# Designing a nanobody against a 2Fe-2S ferredoxin-type protein

The target is a 2Fe-2S ferredoxin-type domain-containing protein from Chitinophagaceae.

Target sequence (possibly a single domain): MYQIKVKFEQVGRSPVVLHQVAASQSLLDICLDNGIELQHKCGASCACSTCHLYVVTGMAFLSGITSREEDFIERAENPRPESRLGCQCTLLPGTGELEIMVPDQQQFVQEEEGILL

Starting nanobody, numbered sequentially along the chain: QVQLVETGGGLVQAGGSLRLSCAASGRDSSRLAMAWFRQAPGTEREFVALIFYGGNILYADSVKGRFVISRDNDKNMAYLQMNSLKSEDTAIYYCGASKPGSYFGYYEPEKYDYWGQGTQVTVSS

Predicted structure:
């Protein structure tokens, strides 16, 4: 079981902490299953870069990056050494804590008062 | 097609407890976000609580600390444990469900794709 802190580049968006996250799931699926928006225009087929995110800590708990994934990351806006495609990041068997950052995807920011789903 | 069926409503004295259940069935009824709304006479349907398939939970401020939402993904069930009930909790409680994705505006009933028929909860003083 994992704990995952999800941070957002989008201004005004508070972090979400996910508890008791089971292994063998992609970061994309984990986000979608928890109401966290992450683009995936190619349907998670590793044919685009829209599910791009940053793995701030915990890269060792995720499946290894492939050259195909690296090629699509290079096409993402603002790629970094910690960049991954969420659909290609599978939690490995084990336990741990991860921290990821969702890039700004032009989603509306909801004020705290109006608010949390 | 997804069908939602609520059970567990009834009459309870103030300060008491009640547990609601929502059973989801049908094609593509897995991995849904599931929520409870309520509606008292002469009012609009009001958000109560939401649980995502992955277990992330959201509550309305008026019920936080008194109500507990949970789910059993193997049985495709959502539950609402209502404790310390007050007369203002009297309403028809509806189970709603939505496909995975963005839930901005989750307080708004129109963001939910499927609805049950509701179950009456009456809290007597």

All structures and binding outcomes here are computed predictions, untested by experiment.

## CDR1 and CDR3 near the target's helix

What does Arg31→His do in the binder's CDR1? Predicted binding is essentially unchanged, so the starting design remains the reference, the best so far. Arg31 forms a salt bridge with Asp33, on a target helix, whereas histidine hydrogen-bonds to that residue and rests against it. The pose shifts, adding a backbone hydrogen bond between binder Gly101 and target Leu32, which may offset the lost charge pairing.

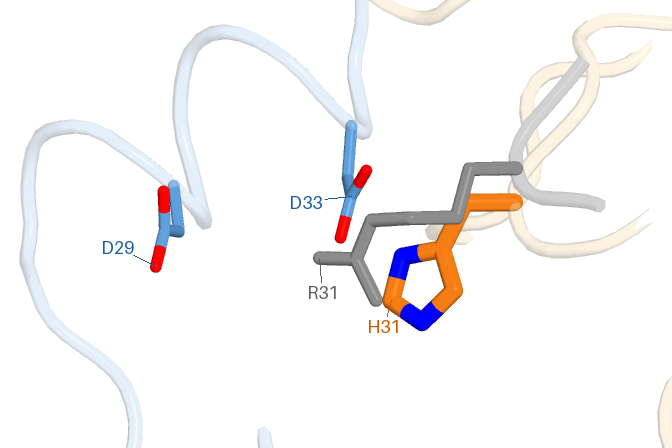
Arg31→His near target Asp29 and Asp33, with the old side chain gray, the new one orange and target residues blue. The close-ups each come from a single predicted structure, whose polar contacts are dashed; the text counts only contacts that most of the models share.

What if Arg31→His is paired with Pro100→Arg in CDR3? Predicted affinity rises, and this design becomes the reference. Proline only grazes target Leu32; in a shifted pose, arginine lies against it and forms salt bridges with target Asp29 and Asp33. Since His31 alone makes little difference, the gain probably comes from arginine reaching this acidic patch.

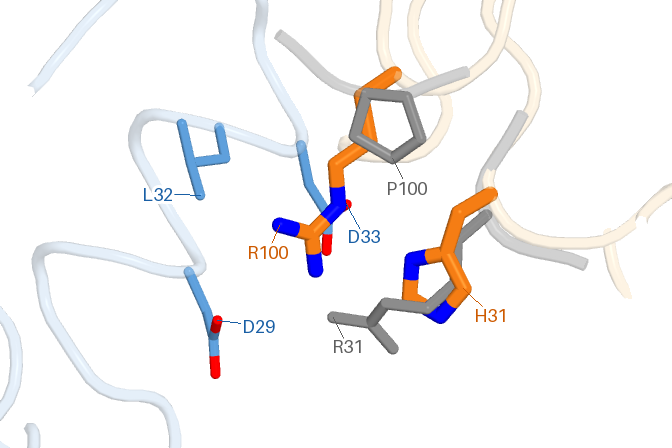
Pro100→Arg and Arg31→His beside target Asp29, Leu32 and Asp33.

## CDR3 along the target's loops

How does Phe104→Gln fare in CDR3? Predicted binding stays level, and the reference stands. The phenyl ring leans on Arg13 in a target loop, while glutamine only brushes Arg13 and Glu37. The ring seems to contribute little in this setting.

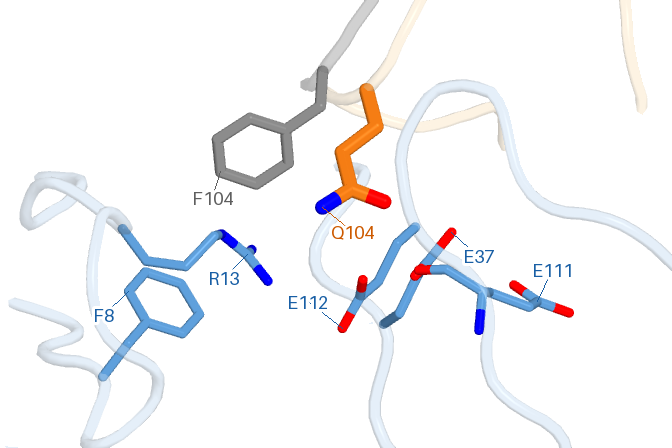
Phe104→Gln with target Phe8, Arg13 and Glu37.

What follows from Gly101→Arg with Ser102→Asn, both in CDR3? The predicted effect is negative, and neither is kept. Arg101 skims target Gly35, much as glycine does, and Asn102 touches target Glu37 without serine's hydrogen bond. The pose also moves, parting binder Tyr103 from target Val16. Either mutation could be responsible.

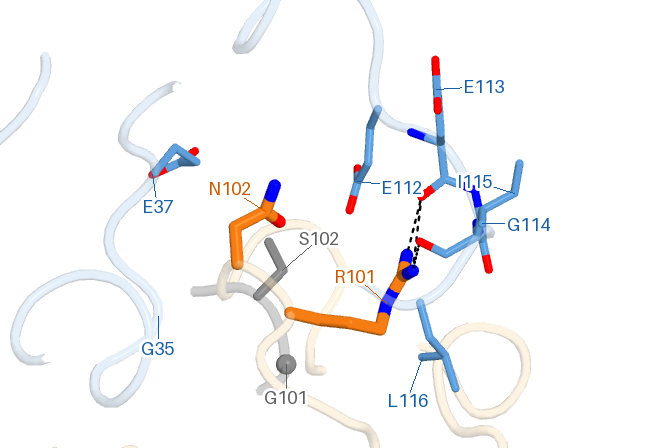
Gly101→Arg and Ser102→Asn near target Gly35 and Glu37, with the old binder laid onto the new pose.

And Gly101→Leu alone? This design comes out ahead in the prediction and becomes the reference. The contacts do not explain why: leucine hardly reaches target Gly35, and binder Arg100 loses both its salt bridges and its contact with target Leu32. Replacing flexible glycine may restrain the loop, though that is conjecture.

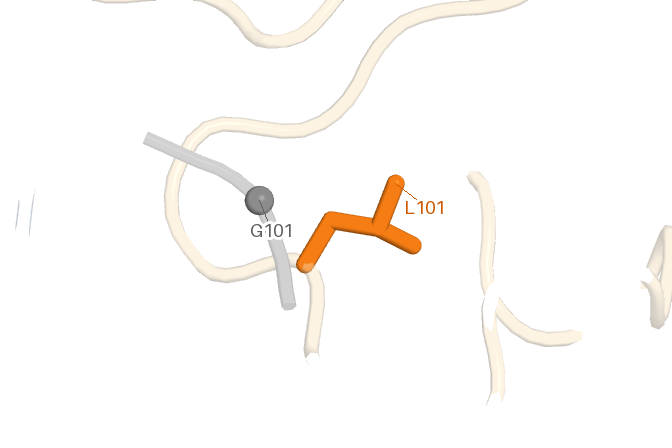
Gly101→Leu, with no target residue close enough to draw.

What does Phe104→Gln do with Leu101 in place? It is expected to reduce affinity, so Phe104 stays. The ring now sits against target Phe8 as well as Arg13. Glutamine hydrogen-bonds to Arg13 and lies along it, and binder Ser102 gains contact with target Glu37, but the aromatic pairing with Phe8 disappears. That loss may explain the different result this time.

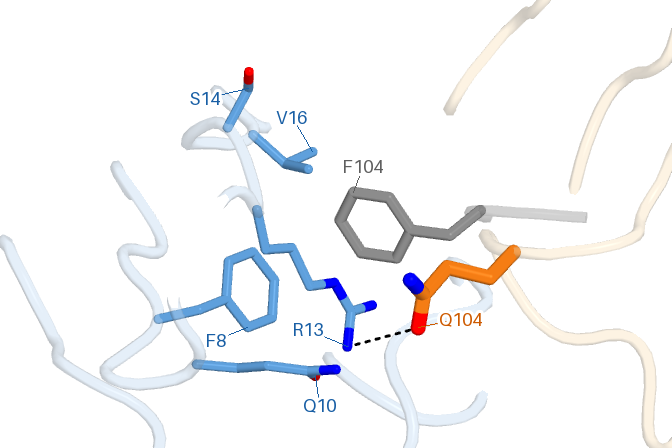
Phe104→Gln among target Phe8, Gln10, Arg13 and Val16.

## CDR2 and its neighbors around target residues 33 to 35

How do Phe52→Leu in CDR2 and Tyr103→Met and Phe104→Tyr in CDR3 work together? Predicted affinity falls sharply, and all are discarded. In the reference, Phe52 covers target Asn34 and Gly35, Tyr103 contacts Val16 and makes a backbone hydrogen bond to Gly35, and Phe104 meets Phe8 and Arg13. The new design has no reliable pose, and the blame cannot be divided.

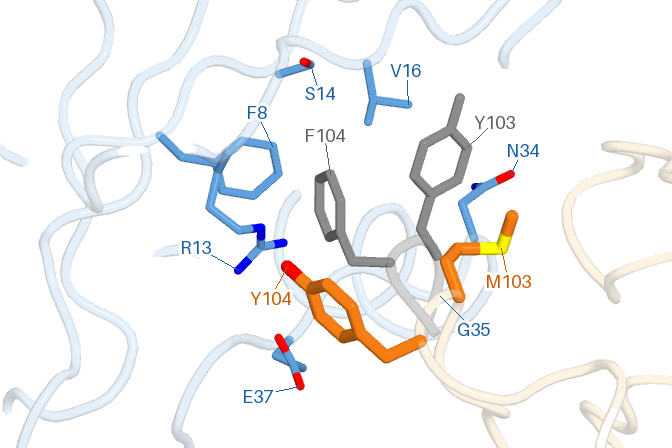
Phe104→Tyr and Tyr103→Met near target Phe8, Arg13, Val16 and Gly35.

What about His31→Arg, Phe52→Tyr and Arg100→Tyr, one in each CDR? The design comes out behind in the prediction and is set aside. Arg31 restores the salt bridge to target Asp33, and Tyr52 extends its ring's contacts to that same residue. Tyr100 finds no lasting partner, where arginine lightly touches target His40. These modest changes do not identify a cause.

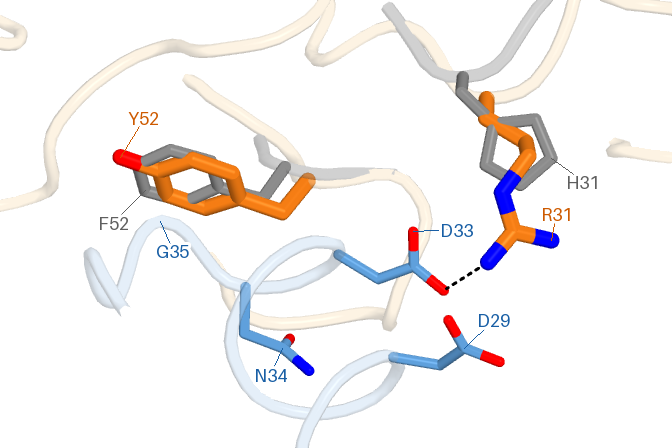
Phe52→Tyr and His31→Arg near target Asp29, Asp33, Asn34 and Gly35.

What does Phe52→Tyr do by itself? The predicted effect is strongly negative, and Phe52 is retained. No dependable pose remains to replace the ring's fit over target Asn34 and Gly35. The added hydroxyl may be awkward to accommodate, although the previous design does hold a pose with Tyr52, so a simple clash is unlikely to be the whole story.

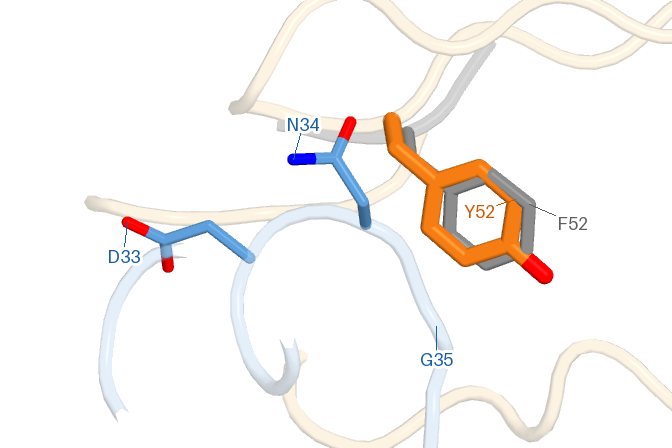
Phe52→Tyr beside target Asp33, Asn34 and Gly35.

What happens with Gly54→Val in CDR2? Predicted binding is greatly reduced, leaving the reference as it is. Gly54 makes a backbone-to-backbone hydrogen bond with target Asp33, while the valine design cannot be placed with confidence. A branched side chain may crowd this close approach or disfavor a backbone shape that glycine adopts easily.

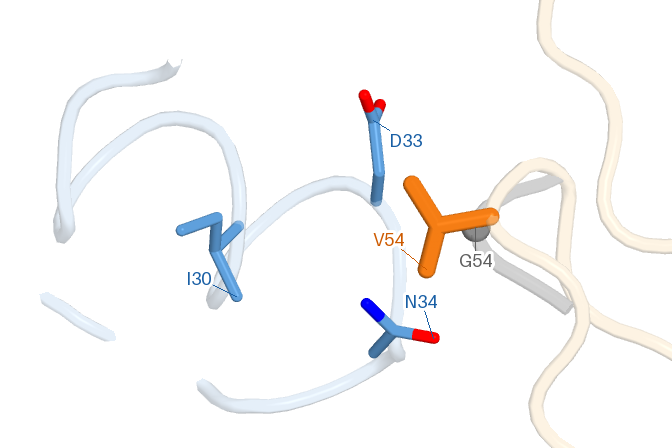
Gly54→Val near target Ile30, Asp33 and Asn34, with the variant laid onto the earlier pose.

How does CDR2 respond to Phe52→Leu, Gly54→Pro and Asn56→Asp together? This design falls far behind in the prediction and is dropped. It has no trustworthy pose, whereas the reference's Asn56 contacts target Leu18 and Asn34 and hydrogen-bonds to Asn34 through its backbone. Leucine removes a ring, proline lacks a backbone NH, and aspartate brings negative charge near target Asp33; any could matter.

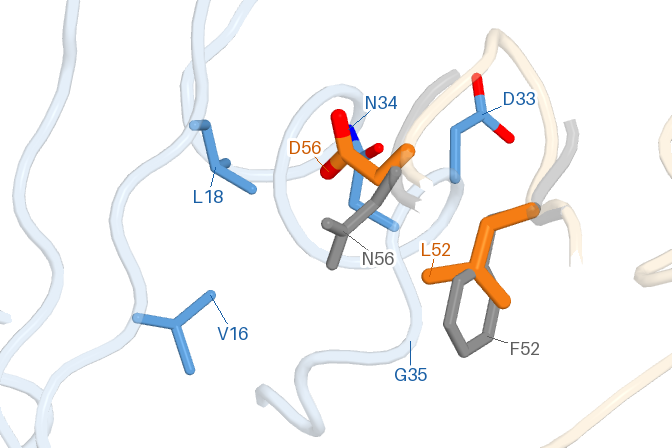
Phe52→Leu and Asn56→Asp near target Leu18, Asp33, Asn34 and Gly35, with the variant laid onto the earlier pose.

## CDR3 position 103 and the target's Gly35

What is the effect of Tyr103→Phe? Predicted affinity drops steeply, so the mutation is not kept. Tyrosine rests on target Val16 and Gly35 and bonds to the Gly35 backbone; phenylalanine yields no credible pose. The hydroxyl has no identified partner in the reference, so the contacts leave this result unexplained.

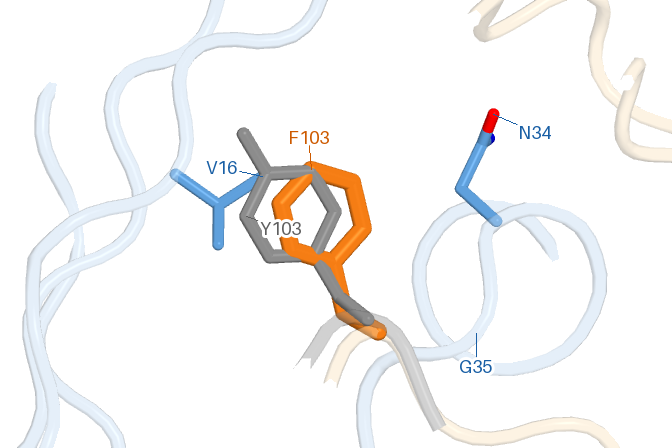
Tyr103→Phe near target Val16, Asn34 and Gly35.

And Tyr103→Ile? The predicted effect is positive, making this the new reference. Isoleucine keeps the contacts with target Val16 and Gly35, including the backbone hydrogen bond, and binder Asn56 gains a hydrogen bond to the backbone of target Asn34. Neither ring nor hydroxyl is therefore essential. A compact, branched side chain may let CDR2 and CDR3 settle better together.

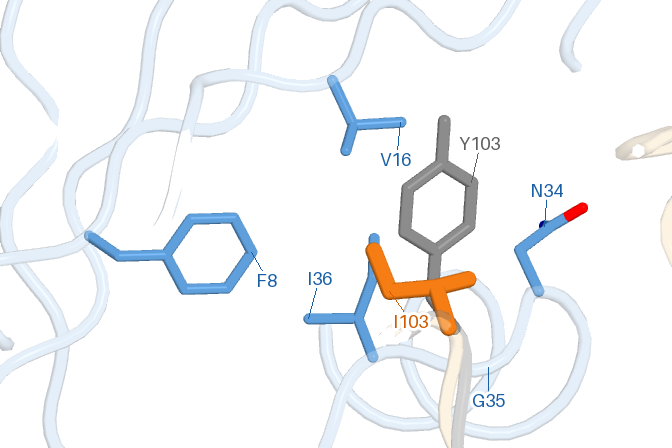
Tyr103→Ile with target Phe8, Val16, Gly35 and Ile36.

## Across the three CDRs

What comes of Tyr53→Phe and Leu58→Tyr in CDR2, combined with Phe104→Gln? Predicted binding is improved, and all three pass into the reference. Phe53 lies against target Asp33 as tyrosine does, and Tyr58 just reaches target Val16, where leucine has no steady contact. Gln104 again trades target Phe8 for a hydrogen bond to Arg13. Binder Phe52 gains contact with Asp33, while Ile103 leaves Val16. No single mutation can be credited, especially as Gln104 alone brings no predicted gain in earlier designs.

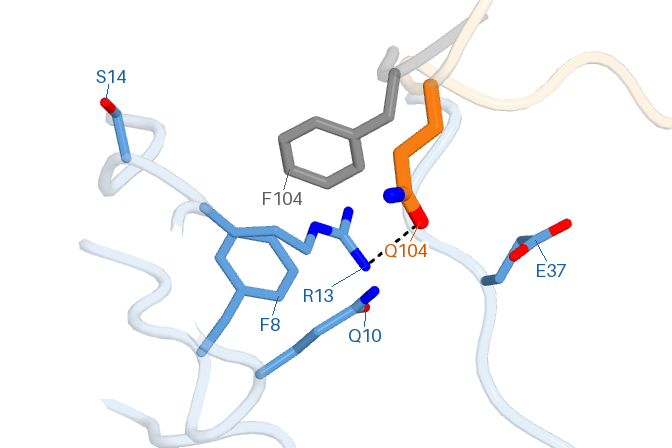
Phe104→Gln near target Phe8, Gln10, Arg13 and Glu37.

What does Leu32→Ile do in the binder's CDR1? The prediction shows no real change in binding, and leucine stays. Neither residue holds a contact with the target, which probably explains why this conservative swap matters so little.

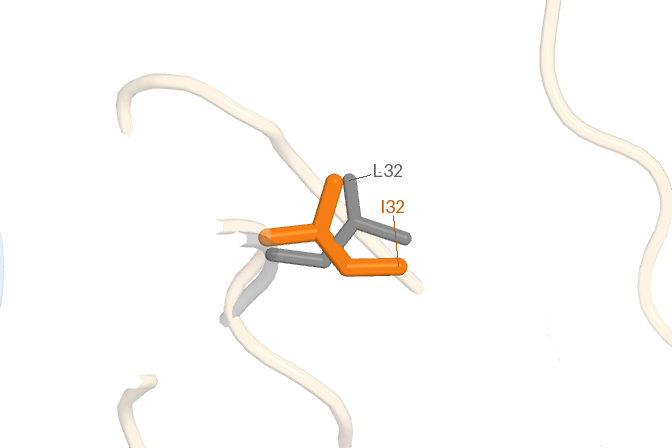
Binder Leu32→Ile, with no target residue near enough to draw.

How does Phe52→Leu fare alone? It is expected to reduce affinity severely, and the reference is unchanged. Phenylalanine now spans target Asp33, Asn34 and Gly35, but leucine gives no convincing pose. A flat ring probably suits the backbone exposed at a glycine better than a smaller, branched group does.

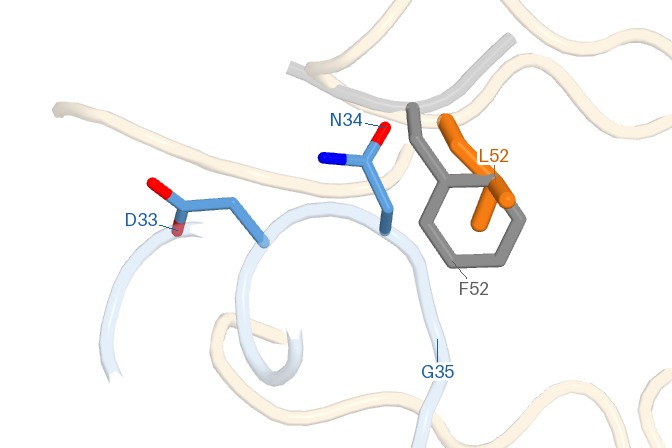
Phe52→Leu beside target Asp33, Asn34 and Gly35.

What about Gly54→Thr? The predicted effect is heavily negative, so glycine remains. As with valine, the pose becomes uncertain, and the backbone bond to target Asp33 can no longer be assigned. Both replacements branch close to the backbone, suggesting a problem of shape more than polarity.

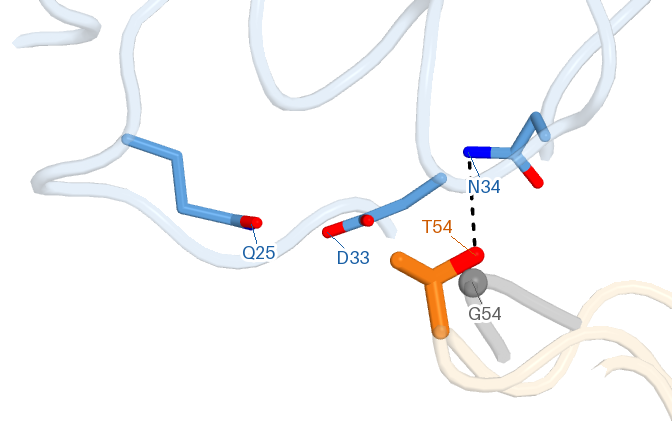
Gly54→Thr near target Gln25, Asp33 and Asn34.

What does Ile103→Tyr do in this setting? Predicted affinity falls a long way, and Ile103 is kept. Tyrosine retains the backbone bond to target Gly35, reaches Phe8, Val16 and Ile36, and hydrogen-bonds to Arg13 and the Ser14 backbone. Meanwhile, binder Phe52 loses target Asp33, Asn56 loses its bond to the Asn34 backbone, and Ser102 loses Glu37. The larger ring appears to gain its own contacts at the expense of others.

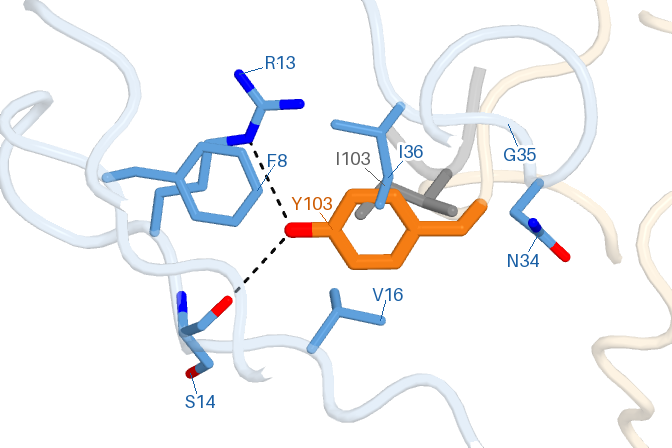
Ile103→Tyr among target Phe8, Arg13, Ser14, Val16, Gly35 and Ile36.

## The whole interface

The best design carries Arg31→His, Tyr53→Phe, Leu58→Tyr, Pro100→Arg, Gly101→Leu, Tyr103→Ile and Phe104→Gln. It comes out far ahead of the start in the prediction, with moderate confidence in the modelled interface.

Final sequence: QVQLVETGGGLVQAGGSLRLSCAASGRDSSHLAMAWFRQAPGTEREFVALIFFGGNIYYADSVKGRFVISRDNDKNMAYLQMNSLKSEDTAIYYCGASKRLSIQGYYEPEKYDYWGQGTQVTVSS

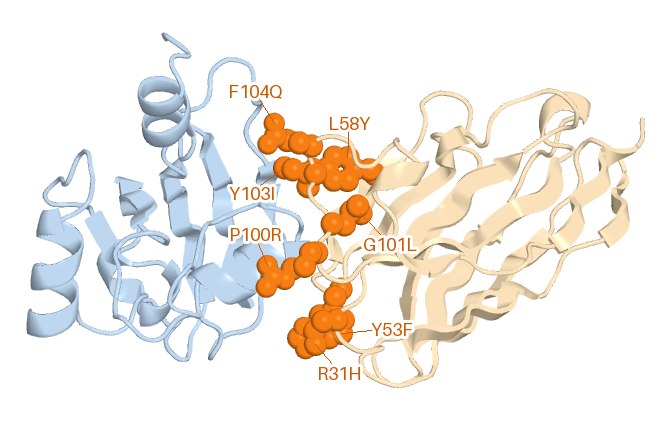
The final complex, with the target pale blue, the binder pale orange and side chains that differ from the start as orange spheres.

## What this target wants

The predictions favor a close fit around target Asp33, Asn34 and Gly35. In CDR2, that means phenylalanine at 52 to cover this stretch and glycine at 54 for the backbone bond to Asp33. Asn56 hydrogen-bonds to Asn34 and an aromatic residue at 53 rests on Asp33, though neither position is tested alone. In CDR3, compact, hydrophobic Ile103 is preferred, with its backbone bonded to Gly35.

Around this core, the predictions accept histidine or arginine at binder position 31, facing Asp33, and Ser102 sits against target Glu37. They favor Leu101 for unclear reasons, and Arg100, whose final partner is target His40. At 104, phenylalanine or glutamine can meet target Arg13, depending on the rest of the design.

They argue against leucine or tyrosine at 52, branched side chains at 54, and phenylalanine or a return to tyrosine at 103. Extra contacts at one position do not ensure better predicted binding when the fit around Asp33 and Asn34 loosens.